Interviewer: The target is the CRISPR-associated protein Cas2 from Bacillus: MSNVKIITYVLSKPERDHEDLIKAIKNYETWEKITEFTWIVATTNSCINIMNILKKHLHSNDRMFVAELTGISAWKNILCKT

The starting binder is an antibody Fv, numbered sequentially along each chain: VH: QVQLVQSGAEVKKPGASVKVSCKASGYKDKDHRYHWVRQAPGQGLEWMGRIIPEYDLTKYAPRLQDRVTMTRDTSTSTVYMELSSLRSEDTAVYYCARLKESTLQYWGQGTTVTVSS VL: DVVMTQSPLSLPVTLGQPASISCKSSQSLLLFFGIYLLNWFQQRPGQSPRRLIYEGSNRDSGVPDRFSGSGSGTDFTLKISRVEAEDVGVYYCMQGFIAPYTFGQGTRLEIK

Predicted structure:
Amino acid sequence: MSNVKIITYVLSKPERDHEDLIKAIKNYETWEKITEFTWIVATTNSCINIMNILKKHLHSNDRMFVAELTGISAWKNILCKT
Amino acid sequence: QVQLVQSGAEVKKPGASVKVSCKASGYKDKDHRYHWVRQAPGQGLEWMGRIIPEYDLTKYAPRLQDRVTMTRDTSTSTVYMELSSLRSEDTAVYYCARLKESTLQYWGQGTTVTVSS
Amino acid sequence: DVVMTQSPLSLPVTLGQPASISCKSSQSLLLFFGIYLLNWFQQRPGQSPRRLIYEGSNRDSGVPDRFSGSGSGTDFTLKISRVEAEDVGVYYCMQGFIAPYTFGQGTRLEIK
């Protein structure tokens, strides 16, 4: 069981203001922005609980995926690492 | 360089409230977190909570959440911590700190709050 | 709450000798890519705390290279390779992983 979750989404209308979604993500005590639409958060909330909170800030055609991380990963040019 | 300057020492009676200010000067960055940490005499450090002034987002230690409020005034680059229903065990030095920066950290000088009858 | 346990709580050291402080967390502090949200602070007498180490092993700017942090998972160590008189003070570990953020009890370093 991991307290680290990855959140990724696709906005159907990316030009629309999604500040409420960003504010909700940043309300987790620990977060890092990985790519423009991908975040990592530290939280005791389950993936389902995170989805239920965040989906309130999504439009009907938006897509979102939330999963637990094991800590094994690789990256290239992620935002939080320059 | 960021400098955090806190308001002066306070002496309060039990049941009163105290509001400590922390003004950031010099360098202004977006998306900064300001933490409040206190230290009772001869004791260790206790995290009280944090505020993200840009979004007015707060998170409080559960032990204090019924008595603590953190606010900000973006026009003066100032954050505030208010602790209500003061008790003698709230006697402490109260620090504000900015700890998010990977290469930089800043602490206020501390504000002594004494609660005595 | 994540419990942070330091040892020793009192650390008398001879000048020029190494010092080592242990910190154990009640749960893993791993965030991402081997990054551990574990900080080390120094508090000299009468001063505000100063962060020495962030993310488990990274020295803050201006911190002498005689200070090093290591560890993974739940077990972390702060080492001072050669203790100097100015190192007197109390050292705290802190987890910044899950609120409420919590500190160890502190380790008082003194010159014997």
């Amino acid at each position: 069981m991991s307290n680290v979750k990855i959140i990724t989404y696709v906005l159907s209308k990316p030009e629309r203001d999604h500040e409420d979604l960003i504010k909700a993500i940043k309300n987790y005590e620990t977060w890092e922005k990985i790519t423009e639409f991908t975040w990592i958060v530290a939280t005791t909330n389950s993936c389902i609980n995170i989805m239920n909170i965040l989906k309130k800030h999504l439009h009907s055609n938006d897509r979102m995926f939330v999963a637990e991380l094991t800590g094994i990963s690789a990256w290239k040019n992620i935002l939080c690492k320059t | 360089q960021v400098q955090l300057v806190q308001s002066g020492a306070e002496v309060k009676k039990p049941g009163a409230s105290v509001k400590v200010s922390c003004k950031a000067s010099g360098y202004k960055d977006k998306d900064h977190r300001y933490h409040w940490v206190r230290q009772a005499p001869g004791q260790g450090l206790e995290w009280m909570g944090r505020i993200i002034p840009e979004y007015d987002l707060t998170k409080y230690a559960p032990r204090l959440q019924d008595r603590v409020t953190m606010t900000r005034d973006t026009s003066t680059s100032t954050v505030y911590m208010e602790l209500s229903s003061l008790r003698s065990e709230d006697t402490a030095v109260y620090y504000c700190a900015r700890l998010k920066e990977s290469t930089l950290q800043y602490w206020g000088q501390g504000t002594t709050v004494t609660v005595s009858s | 709450d994540v419990v942070m346990t330091q040892s020793p709580l009192s650390l008398p050291v001879t000048l020029g000798q190494p010092a080592s402080i242990s910190c154990k967390s009640s749960q893993s502090l791993l965030l991402f890519f081997g990054i551990y949200l574990l900080n080390w602070f120094q508090q000299r007498p009468g001063q505000s705390p100063r962060r020495l180490i962030y993310e488990g092993s990274n020295r803050d700017s201006g911190v002498p290279d005689r200070f090093s942090g290591s560890g993974s998972g739940t077990d972390f160590t702060l080492k001072i390779s050669r203790v100097e008189a100015e190192d007197v003070g109390v050292y705290y570990c802190m987890q910044g992983f899950i609120a409420p953020y919590t500190f160890g009890q502190g380790t008082r370093l003194e010159i014997k």

How does it sit?

Designer: The heavy-chain loops meet the target helix carrying Lys23, Lys26 and Asn27, while the light-chain loops cover target strand residues including Val4, Thr30, Ile40 and Ala42. Both chains reach target Glu29. All structures and binding outcomes here are computed, not measured. Each step is compared with the reference, the best design so far.

Interviewer: Heavy-chain Lys100 has no stable contact; light-chain Phe97 lies against target Asn3, Val4 and Ala42. Do K100L and F97Y gain or lose affinity?

Designer: Neither; predicted affinity is conserved. The leucine finds no partner, and the tyrosine keeps the old ring's contacts.

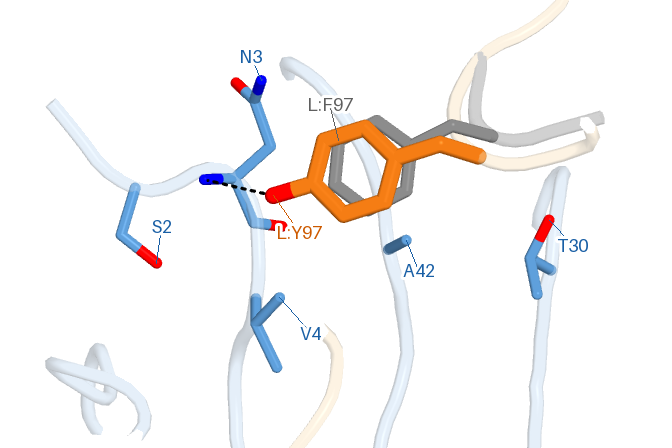
Light-chain F97Y near target Asn3, Val4 and Ala42, with the old side chain gray, the new orange and the target's residues blue. Throughout, dashed lines are the polar contacts of just the one model drawn; only those that persist from model to model count as bonds in the text.

Interviewer: Light-chain Ala99 and Tyr101 both hydrogen-bond to target Glu29. Might A99V with Y101M bind more poorly?

Designer: No, binding should be similar. Both still touch Glu29 without those bonds; a new salt bridge from heavy-chain Arg33 may compensate.

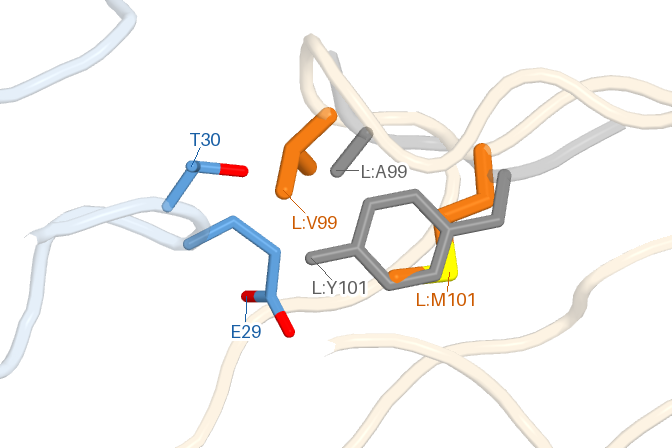
Light-chain A99V and Y101M beside target Glu29 and Thr30.

Interviewer: Light-chain Gly96 bonds through its backbone to target Thr30. Does G96R, with light-chain Y101T beside target Glu29, bind more tightly?

Designer: No, modelled binding is essentially unchanged. Threonine only grazes Glu29, while arginine keeps the backbone bond, which needs no particular side chain.

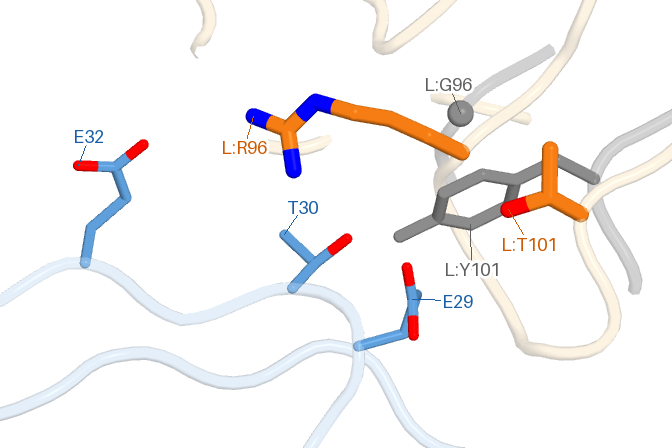
Light-chain G96R and Y101T with target Glu29, Thr30 and Glu32.

Interviewer: Light-chain Ile35 touches target Lys81. What happens with I35V plus light-chain F97G, which removes the ring over target Val4?

Designer: Predicted affinity holds steady. Both positions lose their packing, suggesting it is dispensable, though the glycine's backbone still bonds to target Thr30.

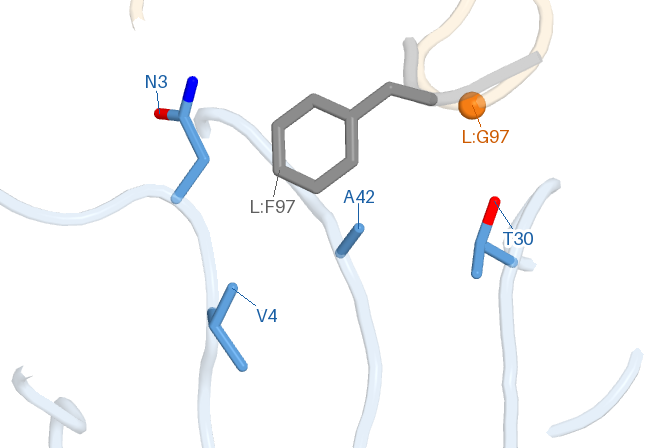
Light-chain F97G with target Asn3, Val4, Thr30 and Ala42.

Interviewer: Heavy-chain Leu57 touches target Lys23 and Asn27; light-chain Leu30, Gly96 and Ala99 touch target Gly71, Thr30 and Glu29, respectively. Do L57V, L30I, G96S and A99E together gain or lose affinity?

Designer: They lose predicted affinity, and no reliable pose emerges. The new glutamate may repel Glu29, but no replacement can be singled out.

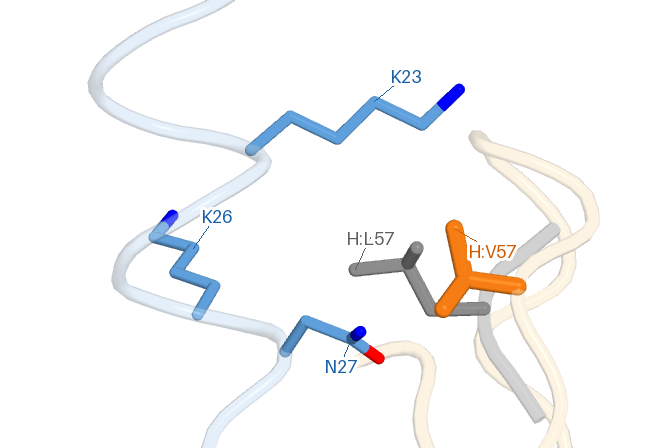
Heavy-chain L57V overlaid on the reference pose, near target Lys23, Lys26 and Asn27.

Interviewer: Heavy-chain Asp31 forms a salt bridge with target Lys26, and heavy-chain Arg50 skims target Lys26 through Glu29. Might D31S with R50F weaken binding?

Designer: Yes, poorer binding is expected. The placement is uncertain, but removing charges that complement this polar patch plausibly hurts.

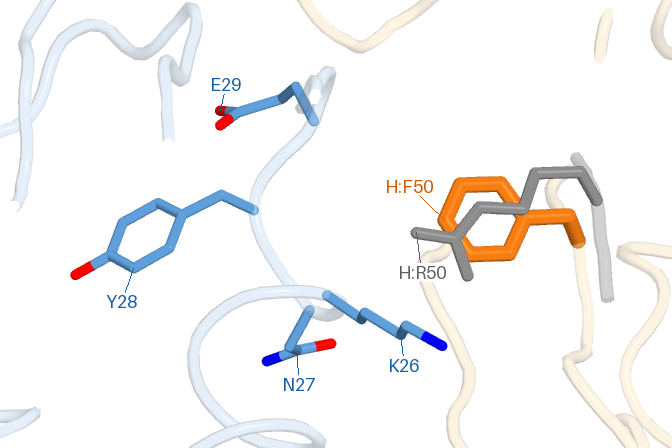
Heavy-chain R50F beside target Lys26 through Glu29.

Interviewer: Light-chain Leu31 rests on target Val4, Thr30 and Ile40, and light-chain Ile98 on target Ala42 and Thr43. Does L31F with I98V bind more tightly?

Designer: Yes, it is predicted to, and it replaces the start as the reference. Phenylalanine also reaches target Trp31, Glu32, Val41 and Ala42, while valine makes only glancing contact. The ring's broader coverage of the strands is the likelier cause, though it isn't isolated.

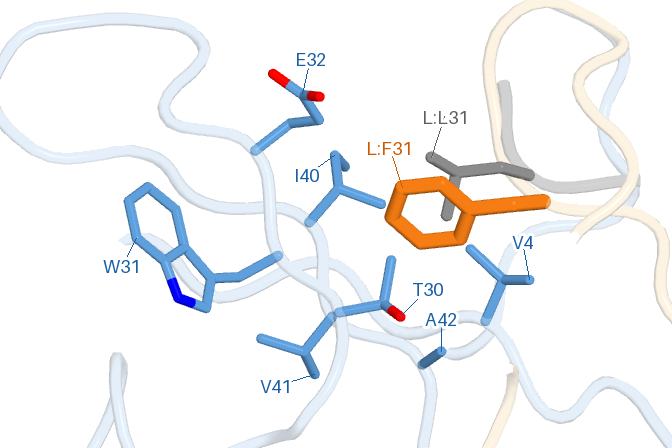
Light-chain L31F with target Val4, Thr30, Trp31 and Ile40.

Interviewer: Heavy-chain Tyr55 contacts target Lys23 and Lys26; light-chain Tyr101 bonds to target Glu29. What happens with Y55Q and Y101N?

Designer: Computed affinity stays level. Both amides hardly reach the target, so neither ring seems essential.

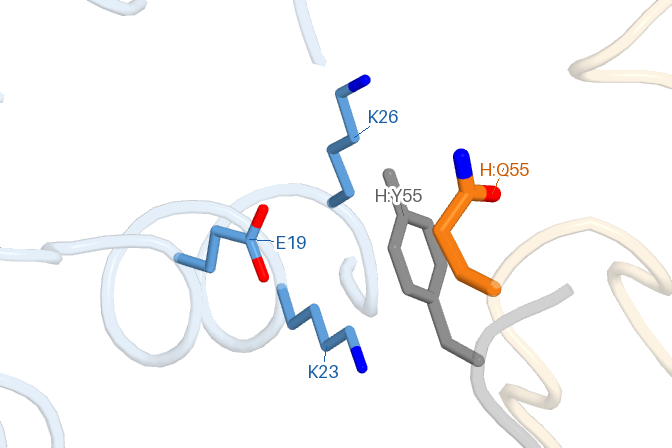
Heavy-chain Y55Q near target Glu19, Lys23 and Lys26.

Interviewer: Heavy-chain Arg33 pairs with target Glu29 and bonds to the backbone of target Lys26. Does R33W, with heavy-chain L57I against target Lys23 and Asn27, gain or lose affinity?

Designer: It loses a great deal of predicted affinity, with no dependable pose. Tryptophan cannot supply the salt bridge, although the isoleucine may contribute to the loss.

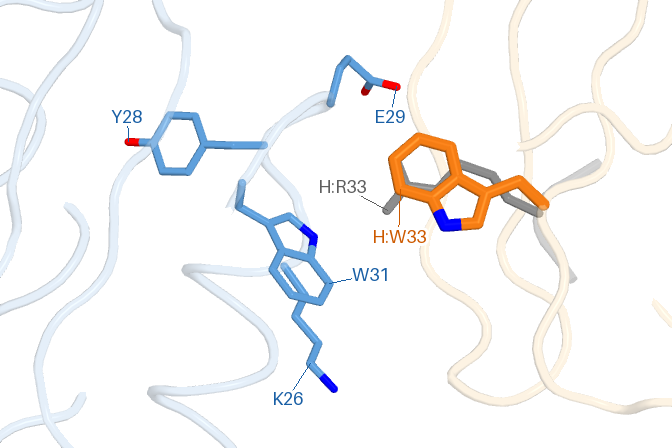
Heavy-chain R33W overlaid on the reference pose, near target Lys26, Tyr28 and Glu29.

Interviewer: Light-chain Phe33 lies against target Ile34, Trp75, Ile78 and Cys80, and light-chain Phe97 against target Asn3 and Ala42. Might F33R with F97L bind more poorly?

Designer: No, it should bind better, and both replacements carry forward. Arginine keeps Trp75 and forms a salt bridge with target Glu32; leucine touches target Thr30 and Ala42, with a backbone bond to Thr30. Pairing with the acid may outweigh the lost hydrophobic contacts.

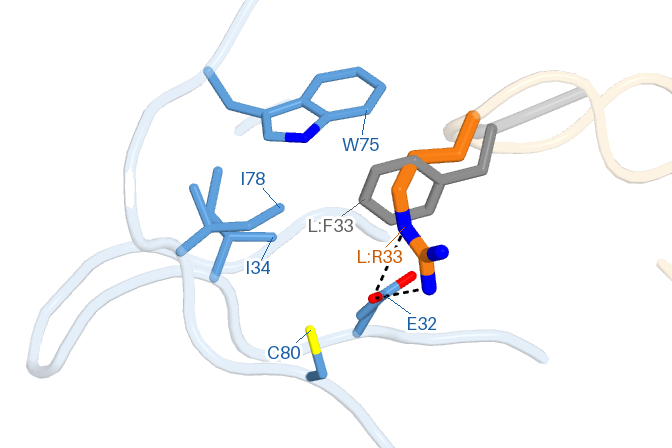
Light-chain F33R with target Glu32, Ile34 and Trp75.

Interviewer: Heavy-chain Arg50 now bonds to target Asn27 and Glu29, and light-chain Phe31 spans the strands. Does R50H with F31V bind more tightly?

Designer: No, predicted binding is far weaker. Valine retains only target Val4, Thr30 and Ala42, histidine bonds to target Thr44, and the pose shifts, breaking heavy-chain bonds to target Lys26. Either replacement could have removed an anchor.

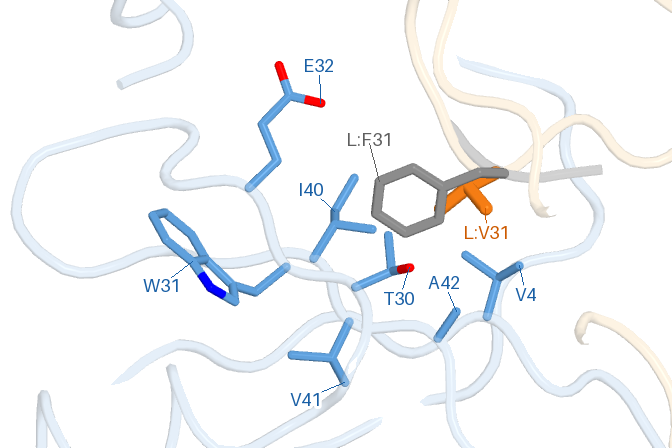
Light-chain F31V with target Val4, Thr30, Ile40 and Ala42.

Interviewer: Light-chain Phe32 touches target Glu32, Ile34, Ile40, Trp75 and Ile78. What happens with F32Y plus light-chain F31K at the neighbouring strand contact?

Designer: Modelled affinity falls. Tyrosine loses Trp75; lysine pairs with Glu32 but surrenders most of the strand packing. A salt bridge apparently cannot make up for those losses.

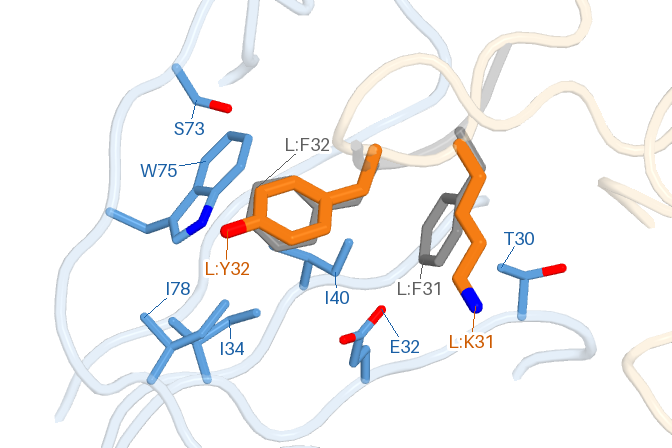
Light-chain F31K and F32Y with target Thr30, Glu32, Ile40 and Trp75.

Interviewer: Heavy-chain Lys28 has no lasting contact, while heavy-chain Arg33 holds target Glu29 and nearby backbone. Do K28T and R33W gain or lose affinity?

Designer: They lose it, by prediction. Threonine stays unengaged, and tryptophan touches Glu29 without arginine's salt bridge or hydrogen bonds, again suggesting those matter.

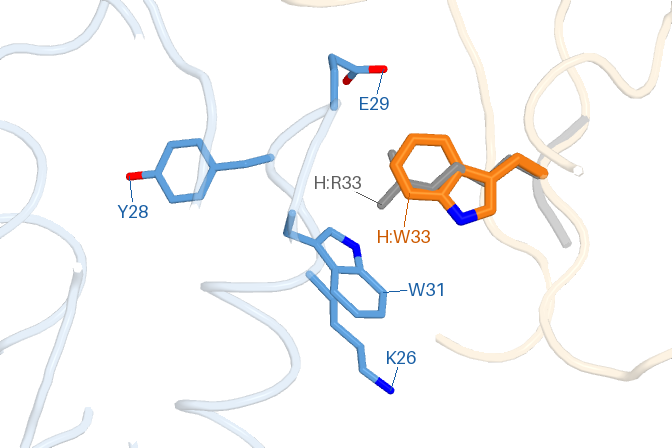
Heavy-chain R33W with target Lys26, Tyr28 and Glu29.

Interviewer: Light-chain Leu97 touches target Thr30 and Ala42, and light-chain Tyr101 target Glu29. Might L97V with Y101S bind more poorly?

Designer: No, similar binding is expected. Valine merely brushes the target and serine loses contact; both positions seem tolerant of smaller residues.

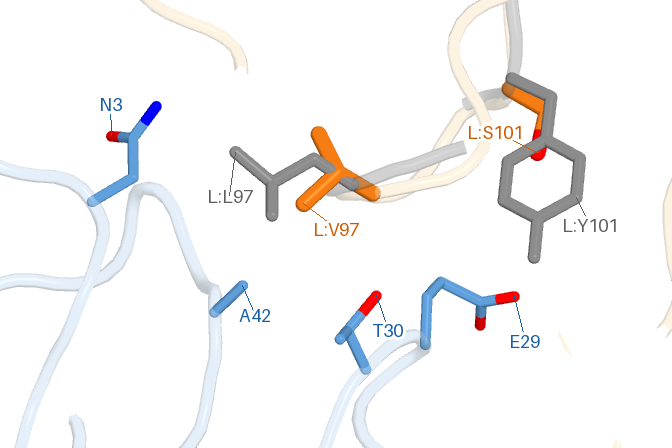
Light-chain L97V and Y101S near target Glu29, Thr30 and Ala42.

Interviewer: Heavy-chain His32 has no stable contact, and light-chain Tyr101 still rests on target Glu29. Does H32D with Y101R bind more tightly?

Designer: Yes, tighter binding is predicted, making this the reference. Aspartate finds no partner, but arginine adds a salt bridge to Glu29. That charge, absent from earlier replacements here, probably helps, though an indirect effect of H32D remains possible.

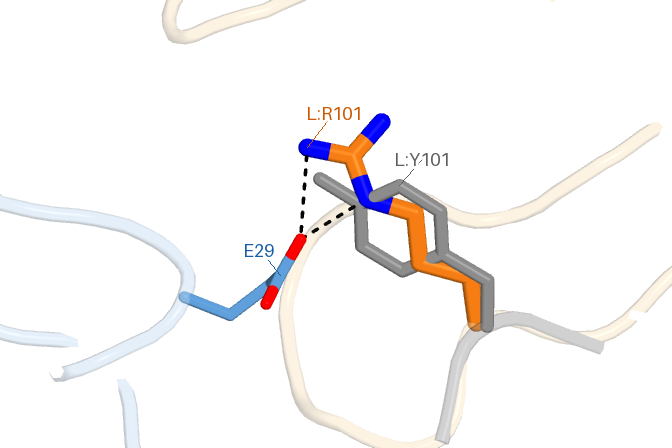
Light-chain Y101R beside target Glu29.

Interviewer: Heavy-chain Glu54 and light-chain Ile35 now lack stable contacts; light-chain Leu37 and Gly96 touch target Thr30. What happens with E54D, I35K, L37G and G96T?

Designer: Predicted affinity rises, and all four are kept. Aspartate and glycine make no lasting contact, lysine grazes target Glu32, and threonine retains the backbone bond. These contacts don't explain the gain.

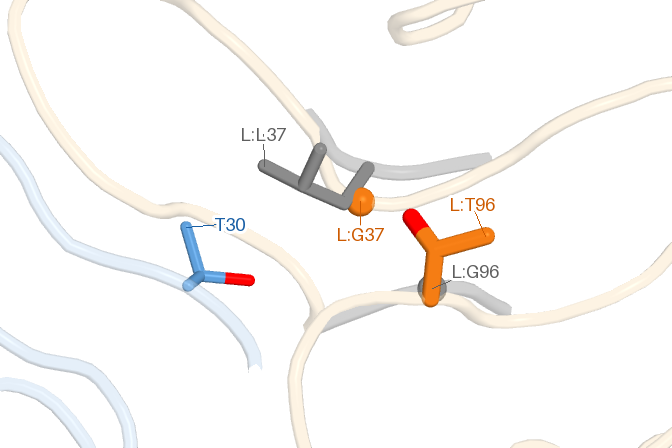
Light-chain G96T and L37G beside target Thr30.

Interviewer: Which design is best overall?

Designer: That one, predicted to bind far better than the start, with a confidently modelled interface: VH: QVQLVQSGAEVKKPGASVKVSCKASGYKDKDDRYHWVRQAPGQGLEWMGRIIPDYDLTKYAPRLQDRVTMTRDTSTSTVYMELSSLRSEDTAVYYCARLKESTLQYWGQGTTVTVSS VL: DVVMTQSPLSLPVTLGQPASISCKSSQSLLFFRGKYGLNWFQQRPGQSPRRLIYEGSNRDSGVPDRFSGSGSGTDFTLKISRVEAEDVGVYYCMQTLVAPRTFGQGTRLEIK

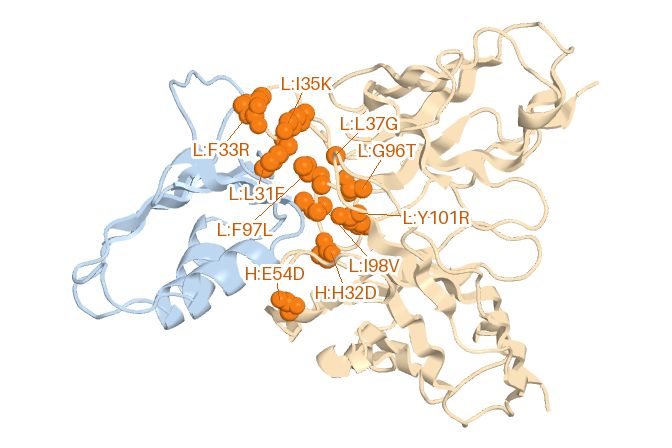
The final complex, with the target pale blue, the binder pale orange and side chains differing from the start as orange spheres.

Interviewer: What does this target want from a binder?

Designer: The predictions favor aromatic packing flanked by complementary charges. Light-chain Phe31 and Phe32 cover the hydrophobic strand surface. Heavy-chain Arg33 and Arg50 and light-chain Arg101 surround target Glu29, light-chain Arg33 pairs with target Glu32, and heavy-chain Asp31 with target Lys26. Light-chain position 97 tolerates varied side chains.

Although replacements always come in groups, the predictions argue against a small or charged residue at light-chain 31, rings in place of those heavy-chain arginines and, more tentatively, an acid beside target Glu29.